The target is kynurenine formamidase from Ardenticatena maritima: MTMFDLSHPIEDAMPVYPGTPPVHVAQRATIEQDGFAEKSLSFTSHTGTHMDAPAHMVLNGQTLDQLPLETFVGRACVVDVAEDGALIQQSTLQSAADLIARADFVLLDSGWWRRWKQPDYYQAYPTLSPEAAEWLATFKLKGVGVDVASVDPINADTFRIHGILFAANFVIIENLTNLDRLPRGRLFGFAALPLPIRDADGAPVRALAWLDAPTMPLS

The starting binder is a helical miniprotein of 67 residues: SLEEEAERYSREEIIEAVREARRRVEEAERNGASFQEWVADARDFFIVARAARDRFGLDYIDILASE

Computed backbone of the complex, before any changes:
Amino acid sequence: MTMFDLSHPIEDAMPVYPGTPPVHVAQRATIEQDGFAEKSLSFTSHTGTHMDAPAHMVLNGQTLDQLPLETFVGRACVVDVAEDGALIQQSTLQSAADLIARADFVLLDSGWWRRWKQPDYYQAYPTLSPEAAEWLATFKLKGVGVDVASVDPINADTFRIHGILFAANFVIIENLTNLDRLPRGRLFGFAALPLPIRDADGAPVRALAWLDAPTMPLS
Amino acid sequence: SLEEEAERYSREEIIEAVREARRRVEEAERNGASFQEWVADARDFFIVARAARDRFGLDYIDILASE
Repeated sequence: MTMFDLSHPIEDAMPVYPGTPPVHVAQRATIEQDGFAEKSLSFTSHTGTHMDAPAHMVLNGQTLDQLPLETFVGRACVVDVAEDGALIQQSTLQSAADLIARADFVLLDSGWWRRWKQPDYYQAYPTLSPEAAEWLATFKLKGVGVDVASVDPINADTFRIHGILFAANFVIIENLTNLDRLPRGRLFGFAALPLPIRDADGAPVRALAWLDAPTMPLS
Repeated sequence: SLEEEAERYSREEIIEAVREARRRVEEAERNGASFQEWVADARDFFIVARAARDRFGLDYIDILASE
């Protein structure tokens, strides 16, 4: 079995979406002084590589702890979208339609994950066009994963793309990394497991993919 | 629910449901509907669009283009 880690580390001074509180990871105890190590963690529910639940923006939408565990695991495909530039077109996704129709998750590799911790990570990152998001929303996916800060453009007037995807009842995984390691043209195992925080609108996840193992029972 | 109704629609009924749901989304956009109202209309559209494909092999793009 080959496994791929698709999450950024959570650490002090990591990038955060503009206007959110900084991440704090503090050493509370050390083996040298206390006989055990312990950290205190402070961050918002939408920190680092994380999942959005419908409750993020939809009144009375499902929270992460209300979603069945099967929501977070399935088969995925990855689609290269870097050549589209700032606006990912439906025609680019159309070339993978047969895979998308068989997937639980579609991961979009824009290459933007390479800019993590660079000053421009939160500027002009690629997003789905409304037409591309709508087209995806007609598939019975569990969710969409992106390697950018948000599925909506920075400084957008509305959360149009979030709205489309949540209208389709998708979870959204943001800030994925290491997408270049994933095989193209085939399905692979994928999971993004949030902590079961009560009433959560989102949570950080450890996102992973795997190959060359018995397929997980999906039903 | 709309999911349950969409499972019972005939082929002709689902085509009209897709067209009507699209018109409602477009009307909501033109009238400046709230985000919550717009999302509710969009949800209805995806429910009927998926049912059209799953039950009858009909793509919403083709349904809307044939109007």

The site centers on two largely helical stretches of the target, Glu134 to Lys140 and Thr158 to Phe170, with Met57 to Leu59, Gln90 and Gln94 alongside. Every structure and binding outcome here is computed, not measured. Each design makes swaps in the parent sequence, meaning the best binder so far.

The first design is R22L/E29P/Q36M/I61V. The binder's Arg22 and Glu29 form salt bridges with target Glu134 and Arg160, its Gln36 hydrogen-bonds to the target backbone at Met57 and Leu59, and its Ile61 grazes target Trp135. The predicted result is a far worse binder, with no reliable position on the target. Proline may disrupt helix 2, though the other swaps could share the blame.

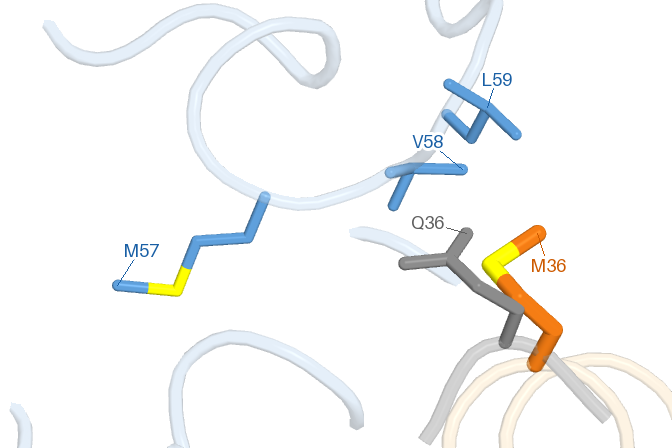
Q36M beside target Met57, Val58 and Leu59, with the old side chain gray, the new one orange and target residues blue. Each close-up shows one of several predicted models, with close polar atoms joined by dashes; the discussion ignores those that don't recur across predictions.

Next comes A42L/F45Y/F46E/R53K, all in helix 3. Binder Phe46 covers a patch including target Ile164, Ala167 and Ala168, and binder Arg53 hydrogen-bonds to target Thr138; the other two positions make little contact. Given these swaps, the binder is expected to bind far worse. It cannot be placed with confidence, perhaps partly because glutamate brings a charge to a mostly nonpolar patch.

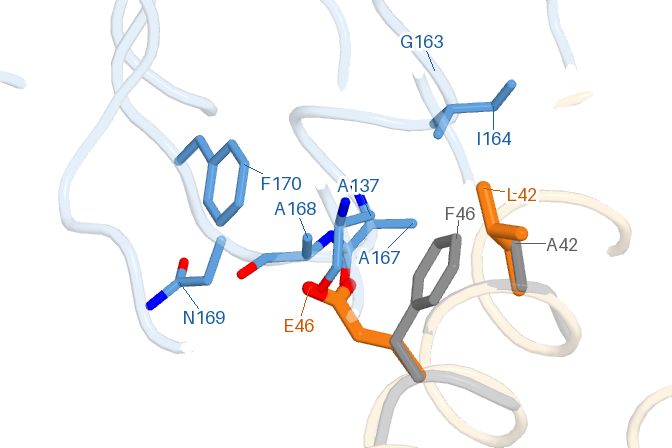
F46E and A42L, overlaid on the parent's pose, near target Ala137, Ile164, Ala167 and Ala168.

F35A removes a ring that rests against target Met57, Phe159 and Gly163. The swap makes predicted binding weaker. Alanine keeps no lasting contact, and the binder's neighboring Gln36 loses its backbone hydrogen bonds, suggesting that the ring steadies this end of helix 3.

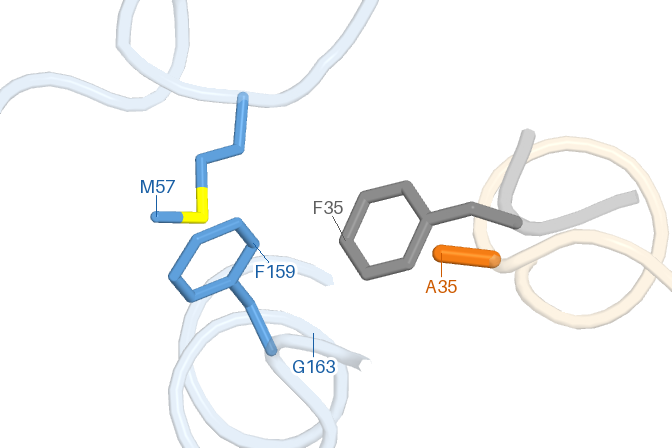
F35A beside target Met57, Phe159 and Gly163.

F46S shrinks the side chain spanning target Glu134, Ala137, Ile164, Ala167 and Ala168. This binder is expected to bind about as well as before, and the parent sequence stays. Serine touches only target Ala168, but new contacts may compensate, including a hydrogen bond from binder Asp59 to target Trp135.

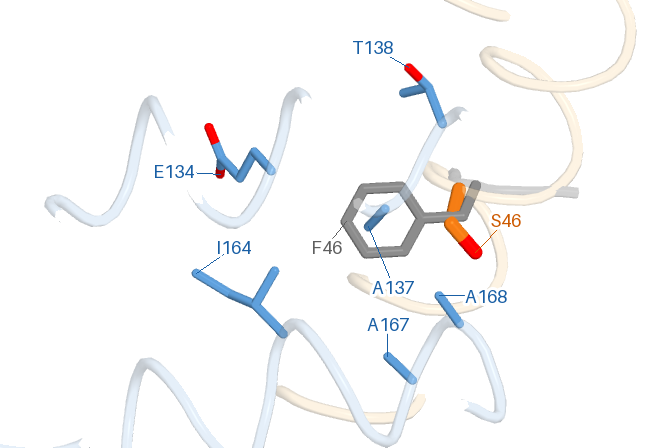
F46S among target Glu134, Ala137, Thr138, Ile164, Ala167 and Ala168.

Q36L/V39Y/R43W/R50S runs along helix 3. Binder Val39 and Arg43 lean on target Ala167, while binder Gln36 and Arg50 hydrogen-bond to the target backbone, the latter at Ala137, Phe139 and Ala168. The prediction is a much poorer binder, with no trustworthy pose. Crowding by the large rings and lost hydrogen bonds are both plausible causes.

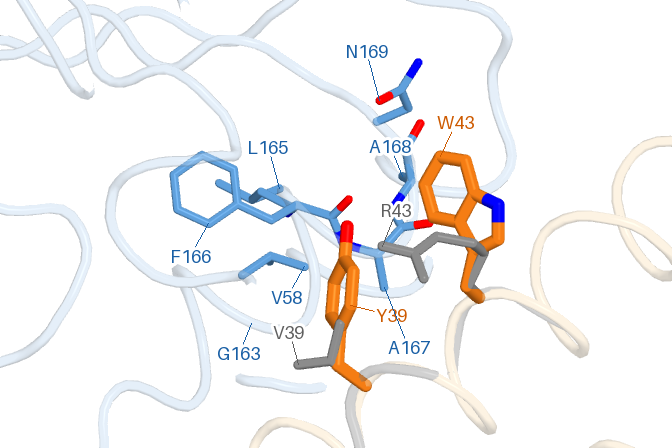
V39Y and R43W, overlaid on the parent's pose, near target Val58, Gly163, Ala167 and Asn169.

D54E lengthens an acidic side chain that forms a salt bridge with target Lys140. With this swap, the binder is predicted to bind better, so it becomes the parent sequence. The glutamate lies against that lysine, yet the salt bridge is gone. The gain may arise elsewhere, as binder Ala49 meets target Thr138 and binder Asp59 hydrogen-bonds to target Trp135, but the contacts do not settle it.

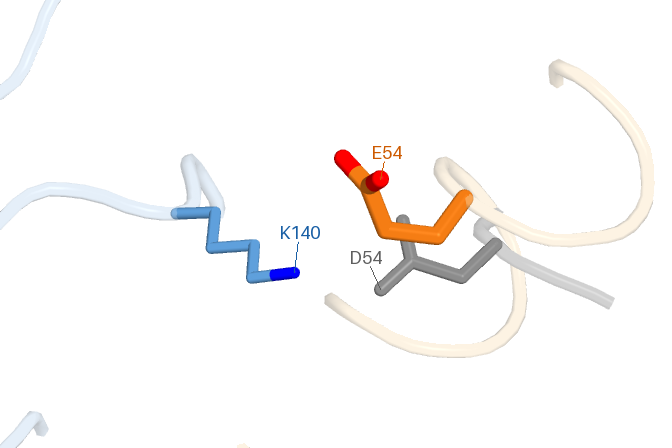
D54E beside target Lys140.

R22K/A33S/W38F/R43Q alters the salt bridge to target Glu134 and the tryptophan lying across target Arg160, Gly163 and Ile164; binder Ala33 and Arg43 have little or no contact. Modeled binding is about the same, and the swaps are not kept. The lysine preserves the bridge, the phenylalanine still covers target Gly163 and Ile164, and the glutamine touches target Ala167, so similar chemistry seems to suffice.

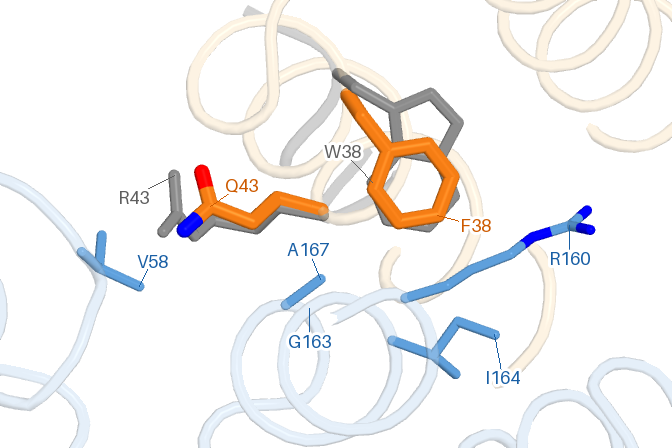
W38F and R43Q near target Val58, Arg160, Gly163, Ile164 and Ala167.

Q36W replaces the amide that hydrogen-bonds to the backbone of target Met57 and Leu59. It is predicted to make the binder bind worse. Tryptophan touches target Val58 and Leu59 without those bonds, and binder Phe35 and Trp38 both lose packing. The bulky ring probably unsettles its neighbors.

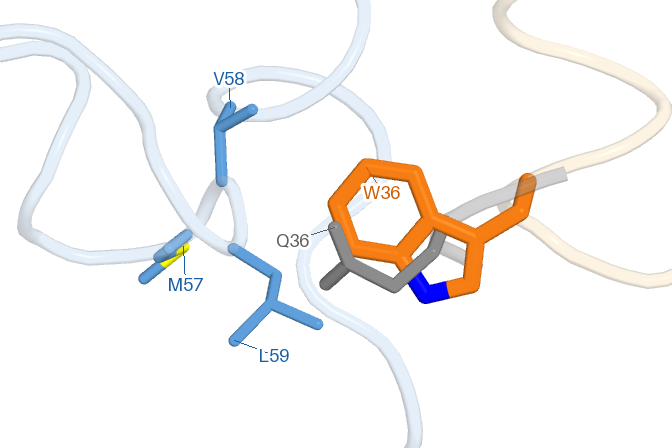
Q36W beside target Met57, Val58 and Leu59.

R19W changes a helix 2 position with no persistent target contact. It is predicted to be a neutral change, and the parent sequence stands. Tryptophan does not engage the target either, which likely explains the indifference.

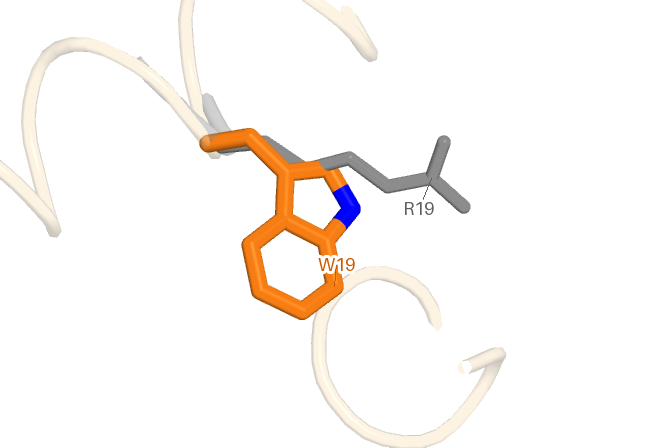
R19W, with no target residue close enough to draw.

In V39I/A49G/R50A/R53L, binder Val39 starts against target Gly163 and Ala167, and binder Ala49 against target Thr138. The two arginines donate hydrogen bonds, Arg50 to the target backbone and Arg53 to target Thr138. If the binder takes these swaps, it is expected to bind far worse. Isoleucine, alanine and leucine retain some packing, but the arginines' bonds vanish. That loss is a likely cause, and glycine may also loosen the helix.

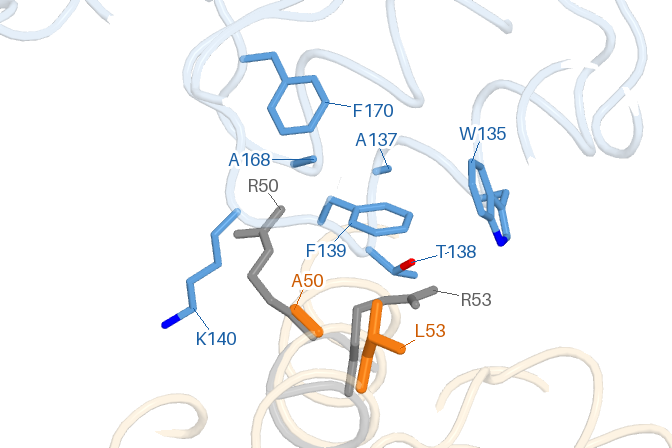
R50A and R53L near target Ala137, Thr138, Phe139, Lys140 and Ala168.

R19W/R50Q/Y60L/I61D combines the noncontacting position 19 and backbone-bonding Arg50 with two residues in the binder's helix 4. There, Tyr60 touches target Glu134, Trp135 and Thr138, and Ile61 brushes target Gln90 and Trp135. The swaps make predicted binding stronger, and all four join D54E in the parent sequence. Binder Gln50 keeps the backbone bonds, the leucine sits against target Glu134 and Thr138, and the aspartate gains hydrogen bonds to target Gln90 and Gln94. Those new bonds are an appealing explanation, but only R19W, neutral by itself, has been tested alone.

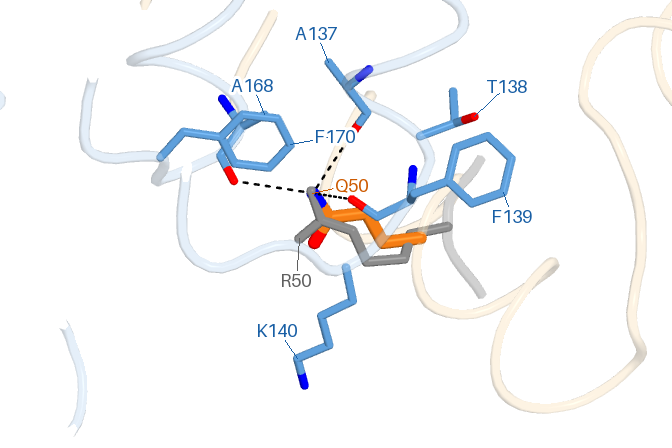
R50Q near target Ala137, Thr138, Phe139, Lys140 and Ala168.

Q36S/A42K/Q50R/D61E changes both backbone-bonding glutamines, the aspartate paired with target Gln90 and Gln94, and an alanine that skims target Ala167. This binder is expected to bind far worse. The arginine keeps its position's backbone bonds, but the serine bonds only to target Leu59 and the glutamate only to target Gln90. Binder Lys42 pairs with target Glu134, while binder Arg22 and Glu29 lose their salt bridges. The lysine may be taking over an existing partner at the cost of the surrounding network.

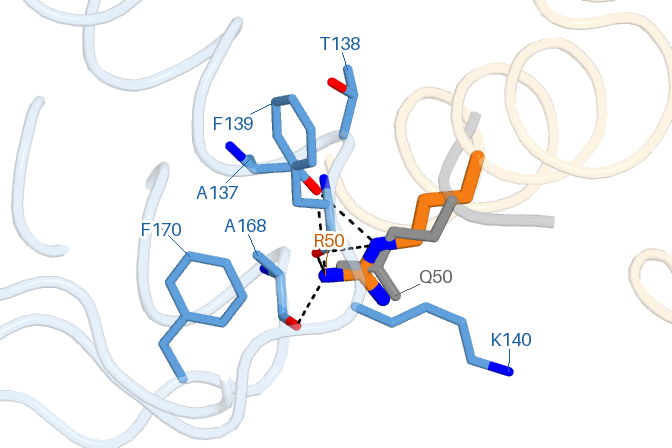
Q50R near target Ala137, Thr138, Phe139, Lys140 and Ala168.

V39L slightly enlarges the side chain over target Gly163 and Ala167. The change is modeled as roughly neutral and is not carried forward. Leucine also reaches target Val58, while binder Phe35 loses touch with target Met57, possibly an even trade.

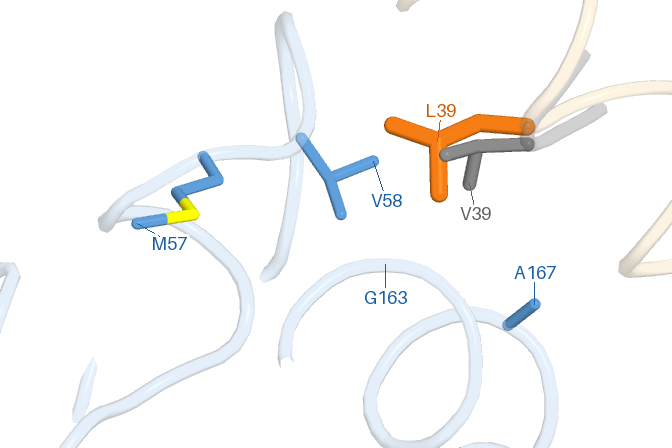
V39L among target Met57, Val58, Gly163 and Ala167.

W38R replaces the ring lying on target Arg160, Gly163 and Ile164. Given this swap, the binder is predicted to bind far worse, and no dependable pose emerges. Since phenylalanine is tolerated in an earlier combination, the likely trouble is losing an aromatic face while putting a positive charge near target Arg160.

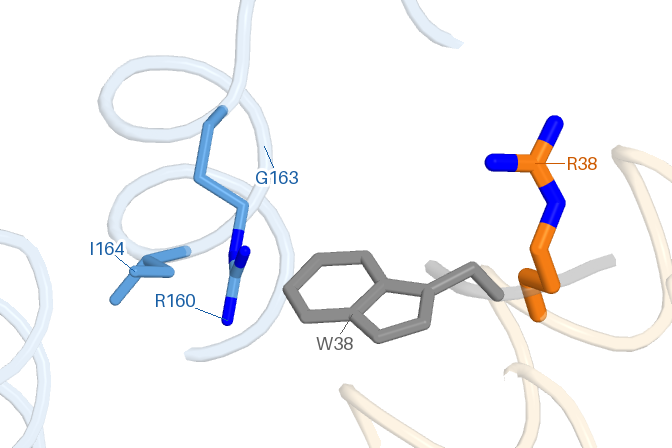
W38R, overlaid on the parent's pose, beside target Arg160, Gly163 and Ile164.

I14L/R22Y/W38F/L60Y changes a residue off the interface, the arginine paired with target Glu134, that same tryptophan, and the leucine on target Glu134 and Thr138. Together they make computed binding weaker. The phenylalanine retains the tryptophan's contacts and binder Tyr60 meets target Trp135 and Thr138, but binder Tyr22 finds no partner. The missing salt bridge may matter, as may lost hydrogen bonds to target Ala168 and Gln94.

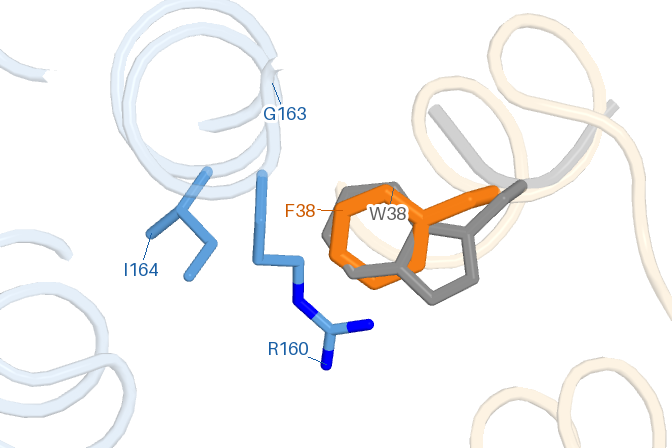
W38F beside target Arg160, Gly163 and Ile164.

W38R/A42K/R53Q/L60Y replaces the ring over target Ile164, the alanine near target Ala167, and the arginine and leucine that both contact target Thr138. The binder is predicted to bind far worse, and its placement is uncertain. W38R alone has a similar effect, so this says little about the other swaps.

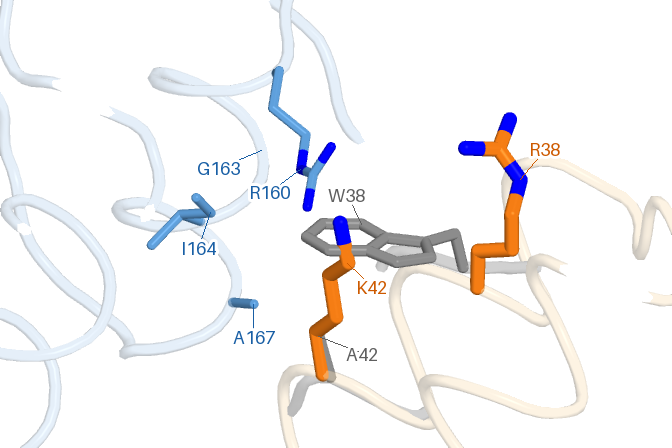
W38R and A42K, overlaid on the parent's pose, near target Arg160, Gly163, Ile164 and Ala167.

The best design overall carries R19W/R50Q/D54E/Y60L/I61D. It has a confidently modeled interface and is predicted to bind far better than the starting binder.

Its sequence is: SLEEEAERYSREEIIEAVWEARRRVEEAERNGASFQEWVADARDFFIVAQAARERFGLDLDDILASE

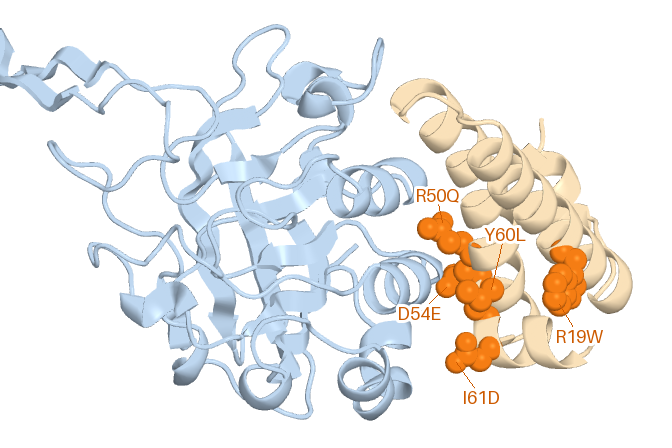
The final complex, with the target pale blue, the binder pale orange and the side chains that differ from the start as orange spheres.

For this target, the predictions favor a helix 3 with nonpolar packing flanked by hydrogen bonds to the target backbone. Single swaps give the clearest support for phenylalanine at binder position 35, glutamine at 36 and an aromatic ring at 38. Position 39 accepts valine or leucine, and position 46 tolerates serine despite the broad footprint of its phenylalanine. Glutamate is preferred to aspartate at 54, even without a salt bridge.

Grouped swaps suggest the rest. Binder position 50 suits a long hydrogen-bond donor, glutamine or arginine, with Arg53 nearby to reach target Thr138. A positive residue at 22 and a negative one at 29 complement target Glu134 and Arg160. In helix 4, the favored design pairs leucine at 60 with an aspartate at 61 that engages target Gln90 and Gln94.

The predictions argue against alanine at binder position 35, tryptophan at 36 and especially arginine at 38. More tentatively, they disfavor proline within a helix, lysine at 42, a negative charge at 46, and side chains at 50 too short to reach the target's backbone.